# Nanobody design review: Na(+)-translocating NADH-quinone reductase subunit F

The target is Na(+)-translocating NADH-quinone reductase subunit F, in a sequence that may cover only one domain.

Target sequence: MEFTEEELHYMAMNFIGEELQKMGFEFLAVNSKLKKHPQFVTYKKNEKNIFVLVQASLPPDDYTRLPAIASKMVAHAREQDARVWFAGVGITHADDLSRKPVKGEAYKLLFNGFNFLS

Starting nanobody: EVQLVESGGGVVQPGGSLRLSCAASGFSLRFAIMYWYRQAAGIERELIASIMLPDVTEYVKSVKGRFTISRDNSENTMYLQMNSLRAEDTGLYYCAKAVDPAIMLPRSQLAGKLYWGQGTLVTVSS

Predicted starting complex, target first:
Amino acid sequence: MEFTEEELHYMAMNFIGEELQKMGFEFLAVNSKLKKHPQFVTYKKNEKNIFVLVQASLPPDDYTRLPAIASKMVAHAREQDARVWFAGVGITHADDLSRKPVKGEAYKLLFNGFNFLS
Amino acid sequence: EVQLVESGGGVVQPGGSLRLSCAASGFSLRFAIMYWYRQAAGIERELIASIMLPDVTEYVKSVKGRFTISRDNSENTMYLQMNSLRAEDTGLYYCAKAVDPAIMLPRSQLAGKLYWGQGTLVTVSS
Repeated sequence: MEFTEEELHYMAMNFIGEELQKMGFEFLAVNSKLKKHPQFVTYKKNEKNIFVLVQASLPPDDYTRLPAIASKMVAHAREQDARVWFAGVGITHADDLSRKPVKGEAYKLLFNGFNFLS
Repeated sequence: EVQLVESGGGVVQPGGSLRLSCAASGFSLRFAIMYWYRQAAGIERELIASIMLPDVTEYVKSVKGRFTISRDNSENTMYLQMNSLRAEDTGLYYCAKAVDPAIMLPRSQLAGKLYWGQGTLVTVSS
């Protein structure tokens, strides 16, 4: 059983949402629908808001590769006096990182930190 | 500190309904992978339902169509609506939270990687 694109997107968003919460951010917006950007808008007192882009990727794709809408999002965020972060999340089978995840079997999320686009 | 407190259990006749609650603290339910388990006397806990962002749900066959998992993020509370209850649904019901959403284990190993509530008892009898 393969995961759908929507399921993979939700898995990545759940993971990144918890990471942002651990970092002390509050959420002004959470957009979980596929193709709605940004996935998160965060607030923290005395800091600019952050538009967070989240993208799930499967092997062999490079989960750190910027999404096509990155430059458009940076321009949009500048109009709002906000920053943009990118969170690329690789999702793999737990036993072999080059293998796609399978429903009902162990999987692993790979994350190499936020990429600060602005 | 992660805490989960179940409530809403009780005695109900076959065919009846109950709604269980799981009040969460120490984390936001909104981004968590959450589960309901149940345990009949003398057997191991059984996973029955799960929910994750946005409200993607899954159920085991024995409860699908009768039970509905949901949550209210503003109250940080998860629910299990149980309809058309049967005698075999009798048991102790637990809510649980995944400890690490970045690593998902097979079902036989999952229970060791969850935060657990204390449980609420559901008795279905005439």

The site on the target combines a helical face running from Y10 to Q21, strand residues F27, V30, F40 and Y107 to L109, and loop residues including S32 and A106.

Every structure and outcome here comes from computation, not from measurement. Numbering is sequential along each chain and follows no antibody scheme. Each candidate makes substitutions in the parent, the best binder so far.

## The helical face and the loop residues nearby

The first candidate carries L53F in CDR2. The starting design has no reliable pose, so the leucine's contacts are unknown. Predicted binding after L53F is stronger, and this becomes the parent. F53 packs against target M13, N14, V30 and S32, with a backbone hydrogen bond to N14. The larger, flat ring probably bridges helix and strand better than leucine.

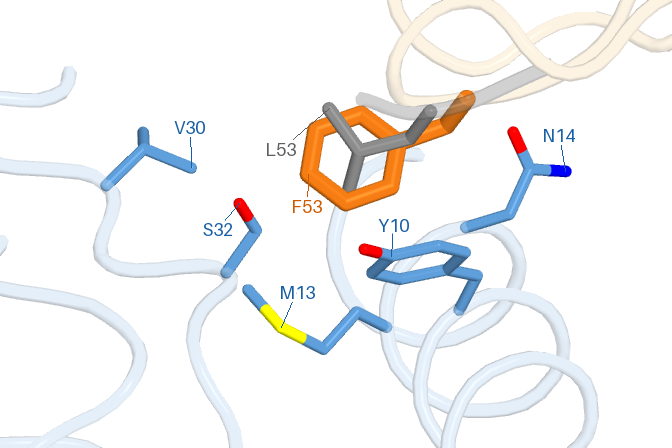
L53F beside target Y10, M13, N14, V30 and S32, with the old side chain gray, the new one orange and target residues blue. Each close-up shows one of several predicted models, with close polar atoms joined by dashes; the text counts only contacts that most of the models share.

F31S changes a CDR1 residue that lies against target N14, G17, E18, Q21, F27 and F40 and makes a backbone hydrogen bond to N14. Modelled binding is far worse than the parent's. The complex no longer settles into a dependable arrangement. Target G17 has no side chain, which probably leaves a hollow that a ring fills and serine cannot.

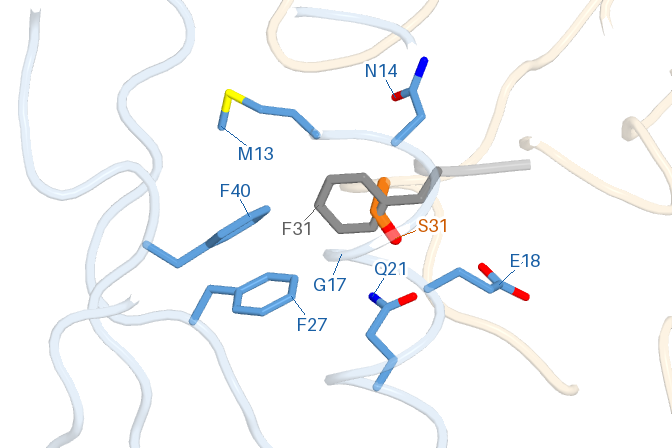
F31S with target N14, G17, E18, Q21, F27 and F40.

P106H replaces a CDR3 proline resting on target A106. With this substitution, the binder is predicted to hold the target more loosely. No trustworthy pose emerges, and the loss of proline's backbone restraint or compact shape is only a possible cause.

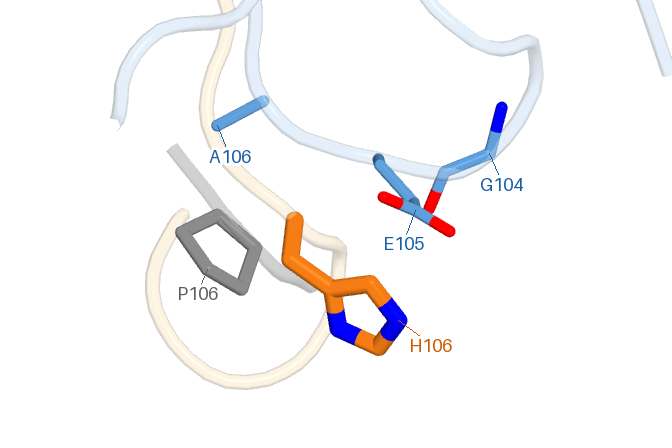
P106H near target G104, E105 and A106.

The next candidate pairs R30M in CDR1 with P54G in CDR2. In the parent, R30 leans on target V30 and P54 on target Y10. Computed binding after the pair is much weaker, and the binder's placement is uncertain. Glycine may loosen CDR2 and methionine removes a charge, but the two effects cannot be separated.

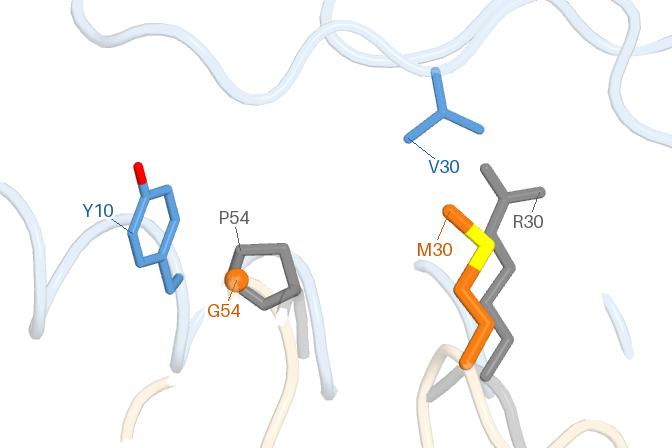
R30M and P54G with target Y10 and V30.

F31I alters the ring beside target G17, F27 and F40, while P101E alters a CDR3 proline that grazes target N14, F15, E18 and L109. Expected binding with both is far worse than the parent's. There is no firm pose to inspect. Isoleucine may fit the hollow poorly, and glutamate may be repelled by target E18.

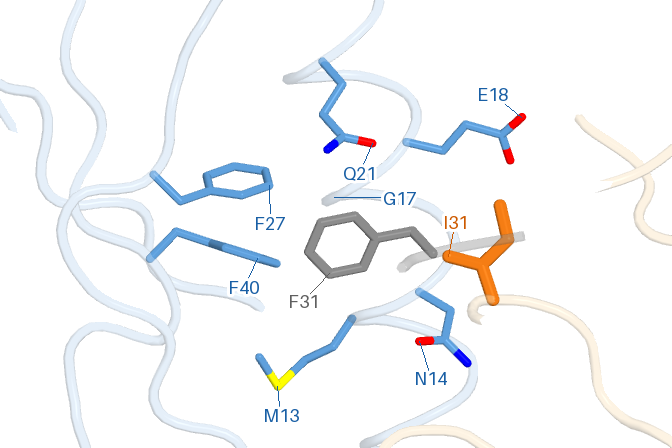
F31I with target N14, G17, E18, Q21, F27 and F40.

F53V replaces the ring spanning target M13, N14, V30 and S32. This candidate is predicted to bind much more loosely, and it cannot be placed with confidence. Valine, like the original leucine, probably offers too little surface to cover this patch.

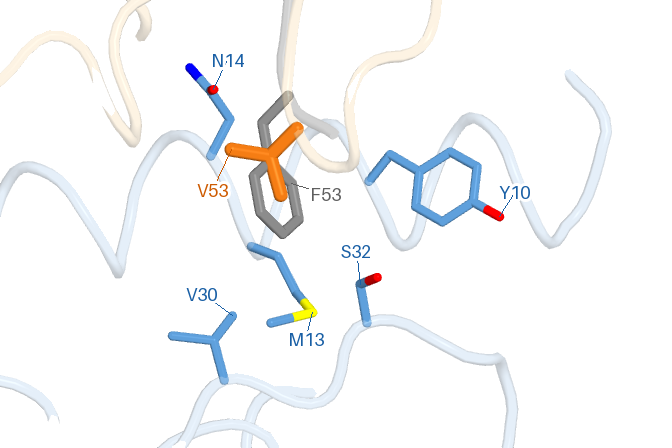
F53V among target Y10, M13, N14, V30 and S32.

F31P puts proline where phenylalanine meets the target helix and hydrogen-bonds through the backbone to target N14. Modelled binding after F31P is much weaker, with no settled pose. Beyond removing the aromatic ring, proline may distort the CDR1 backbone.

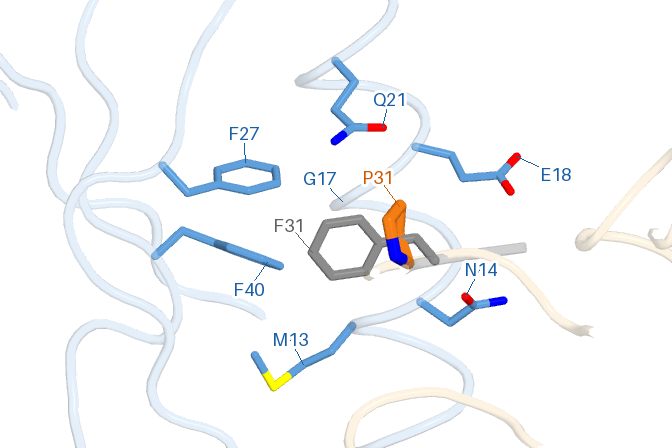
F31P with target N14, G17, E18, Q21, F27 and F40.

F31L keeps a sizeable hydrophobic side chain at the same contact with target G17, F27 and F40. Predicted binding is far worse than the parent's, and the pose is again unresolved. Together with serine and proline, leucine suggests that this spot needs a flat aromatic shape as well as hydrophobicity.

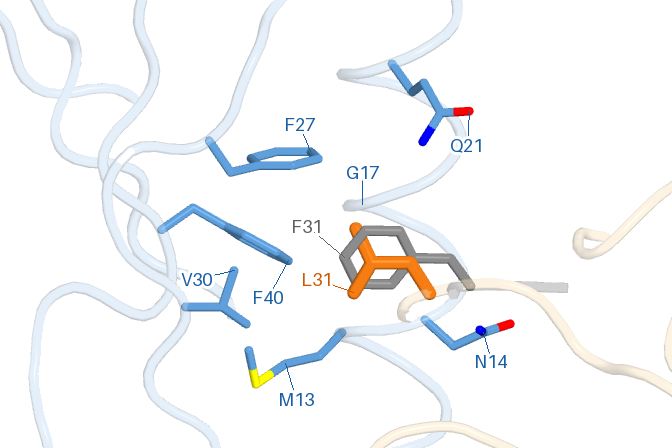
F31L with target G17, Q21, F27, V30 and F40.

A32R enlarges a CDR1 alanine that only brushes target N14. The binder is expected to hold the target much more loosely with this substitution. It has no reliable placement, possibly because arginine is too long for the space beside the helix.

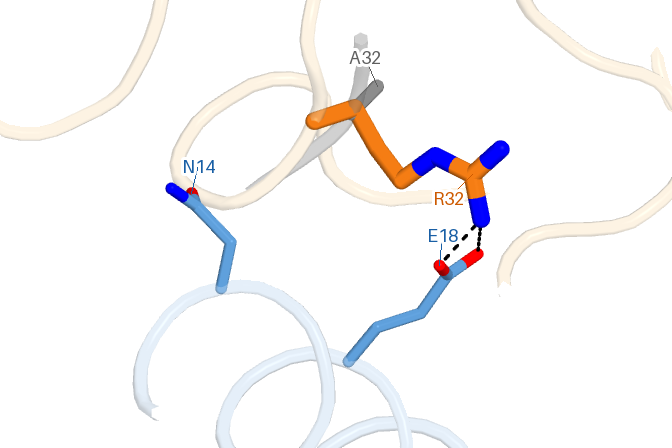
A32R beside target N14 and E18.

## CDR3 and the edges of the interface

A111E changes a CDR3 alanine with no lasting target contact. Computed binding after A111E is weaker, so the parent still carries L53F alone. The glutamate makes no lasting contact either, and the contacts do not explain the loss.

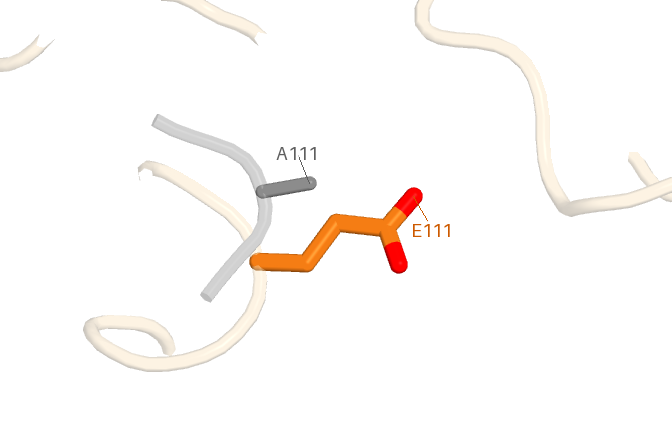
A111E, with no target residue close enough to draw.

L105P replaces a CDR3 leucine in light contact with target A106. Predicted binding is far better than the parent's, and L105P is carried forward. Proline touches target A106 just as lightly, while binder F31 stops packing against target N14. With no added contact to account for the gain, a plausible inference is that proline holds CDR3 in a shape suited to the target.

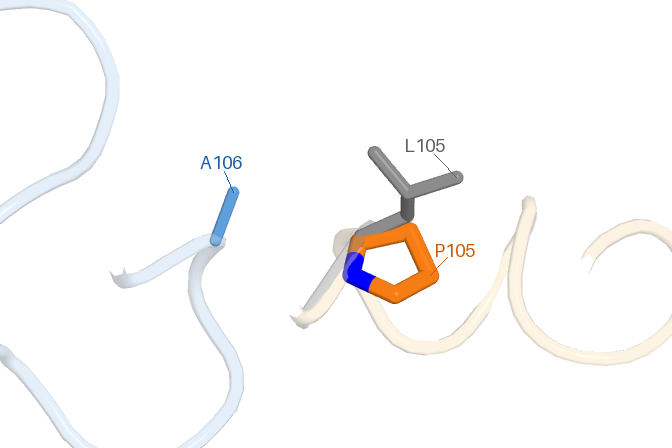
L105P beside target A106.

I33N in CDR1 comes with V56A in CDR2. I33 skims target N14 and Y107, and V56 sits against target Y10. This candidate is predicted to bind more loosely. N33 hydrogen-bonds to target N14, but A56 loses hold of target Y10. Elsewhere, binder F31 regains packing on target N14, and binder P101 settles against target F15 and E18. Binder M52 and P54 lose their packing on target M11 and S32, respectively. The CDR2 losses may outweigh the gains, though neither substitution is tested alone.

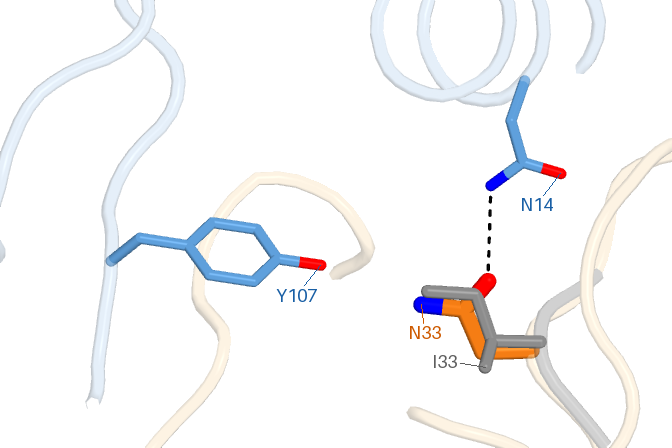
I33N with target N14 and Y107.

Q109E adds a charge at a CDR3 position that makes no persistent target contact. Modelled binding after Q109E is about the same, and the parent is kept. Glutamate also stays clear of the target, which probably explains the tolerance, although binder M52 picks up packing against target N14.

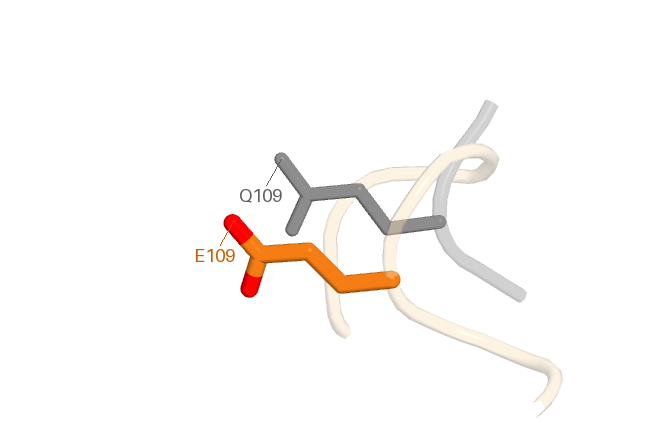
Q109E, with no target residue near enough to show.

A98L and P106D arrive together in CDR3. A98 has no stable target contact, and P106 rests on target A106. Expected binding is better than the parent's, and both substitutions are carried forward. L98 remains out of steady contact, while D106 hydrogen-bonds to the backbone of target A106. Aspartate is a short hydrogen-bond acceptor and may suit this spot better than the bulkier histidine. Leucine could also help by supporting the loop internally, so neither gets sole credit.

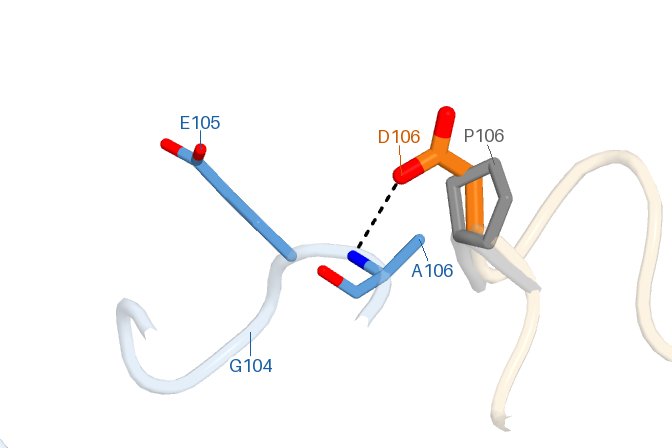
P106D near target G104, E105 and A106.

## The CDR2 patch around target Y10

The next candidate combines F53Y and P54A. In the current parent, F53 covers target Y10, M13, N14, V30 and S32, and P54 meets target Y10 and S32. With the pair, the binder is predicted to hold the target more loosely. Both new residues pack only against target Y10. Binder F31 gains packing on target N14 but loses its backbone hydrogen bond there and its packing on target Q21, and binder S28 loses its hydrogen bond to that glutamine. The added hydroxyl, the lost proline or both may shift the binder enough to disturb CDR1.

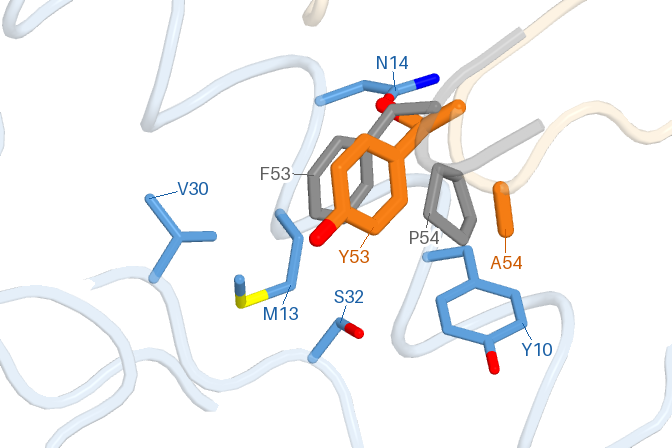
F53Y and P54A among target Y10, M13, N14, V30 and S32.

## CDR3 along the target helix and strand

P101Y puts a large ring in place of the proline that lightly touches target N14, F15, E18 and L109. Computed binding after P101Y is much weaker. Tyrosine packs against target E18 alone. The position probably needs a compact residue that shapes the loop, which would also fit the earlier candidate containing P101E.

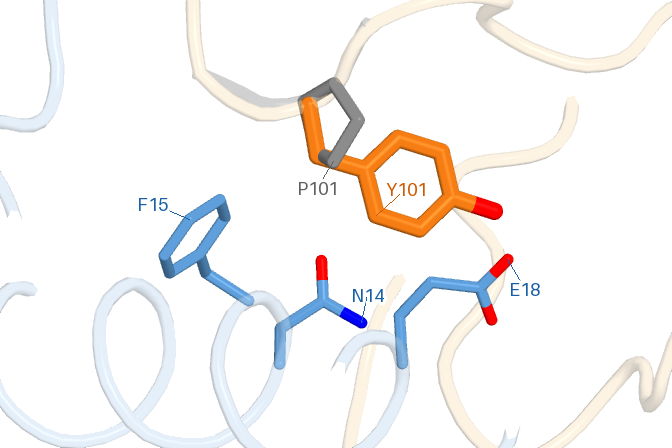
P101Y with target N14, F15 and E18.

M104Y changes a residue that lies against target Y107 and shares a backbone-to-backbone hydrogen bond with it. Modelled binding is far worse than the parent's. Both interactions disappear, leaving tyrosine in glancing contact with target F111, while binder F31 gains packing on target N14. The rigid ring probably cannot fit where flexible methionine does, and so pulls CDR3 off the strand.

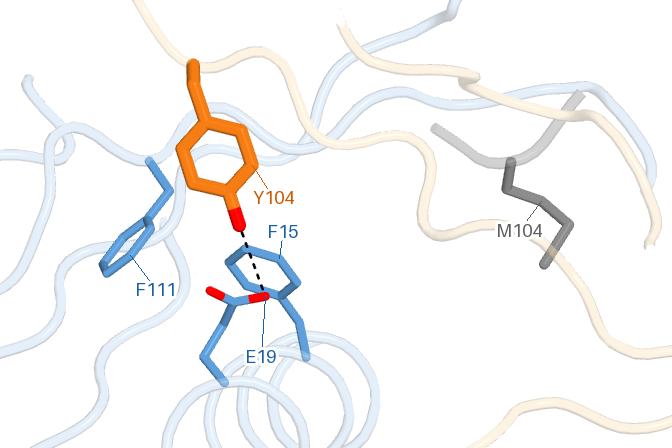
M104Y with target F15, E19 and F111, with the old binder laid onto the new pose.

P105K replaces the proline that grazes target A106. This candidate is predicted to bind much more loosely, and it has no dependable pose. Both lysine and leucine fall well behind proline here, which supports a role for backbone restraint.

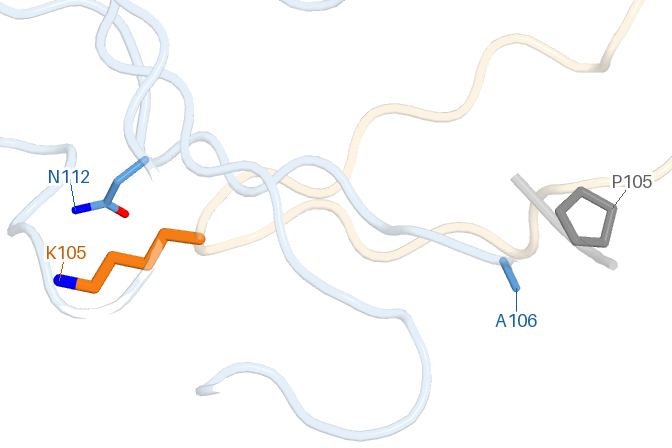
P105K with target A106 and N112, with the variant laid onto the parent's pose.

## The whole interface

The best design carries L53F, A98L, L105P and P106D. Its predicted binding is far better than the starting design's, and its interface is modelled with confidence.

Final nanobody: EVQLVESGGGVVQPGGSLRLSCAASGFSLRFAIMYWYRQAAGIERELIASIMFPDVTEYVKSVKGRFTISRDNSENTMYLQMNSLRAEDTGLYYCAKLVDPAIMPDRSQLAGKLYWGQGTLVTVSS

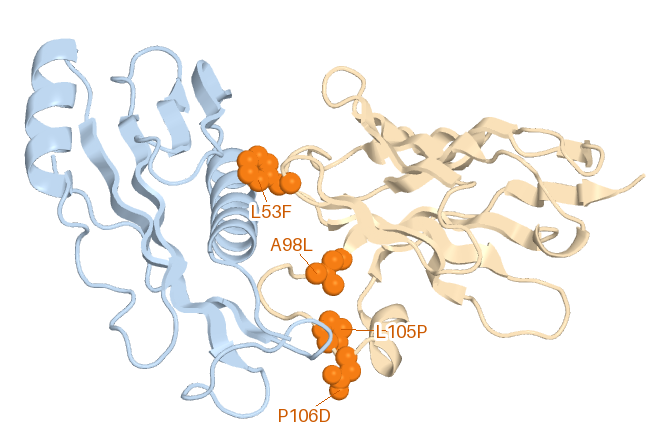
The final complex, with the target pale blue, the binder pale orange and side chains that differ from the start as orange spheres.

The predictions favor phenylalanine at binder positions 31 and 53. F31 covers the target patch around G17, F27 and F40, and F53 reaches from the target helix to V30 and S32. Around them, binder R30 packs against target V30, M52 against target M11, and P54 and V56 against target Y10. Binder S28 hydrogen-bonds to target Q21, and binder K97 forms a salt bridge with target E18. None of these supporting residues is varied alone.

In CDR3, the predictions favor a restrained loop that pairs with the target strand, through backbone hydrogen bonds from A102 to target L109 and from M104 to target Y107. That means proline at binder positions 101 and 105, methionine at 104, and D106 together with L98.

They disfavor small or aliphatic replacements for either phenylalanine, bulky substitutions at binder positions 32, 101 and 104, histidine at 106 and glutamate at 111. Every paired substitution that trims P54 or V56 also lowers predicted binding, so the packing around target Y10 is best kept intact.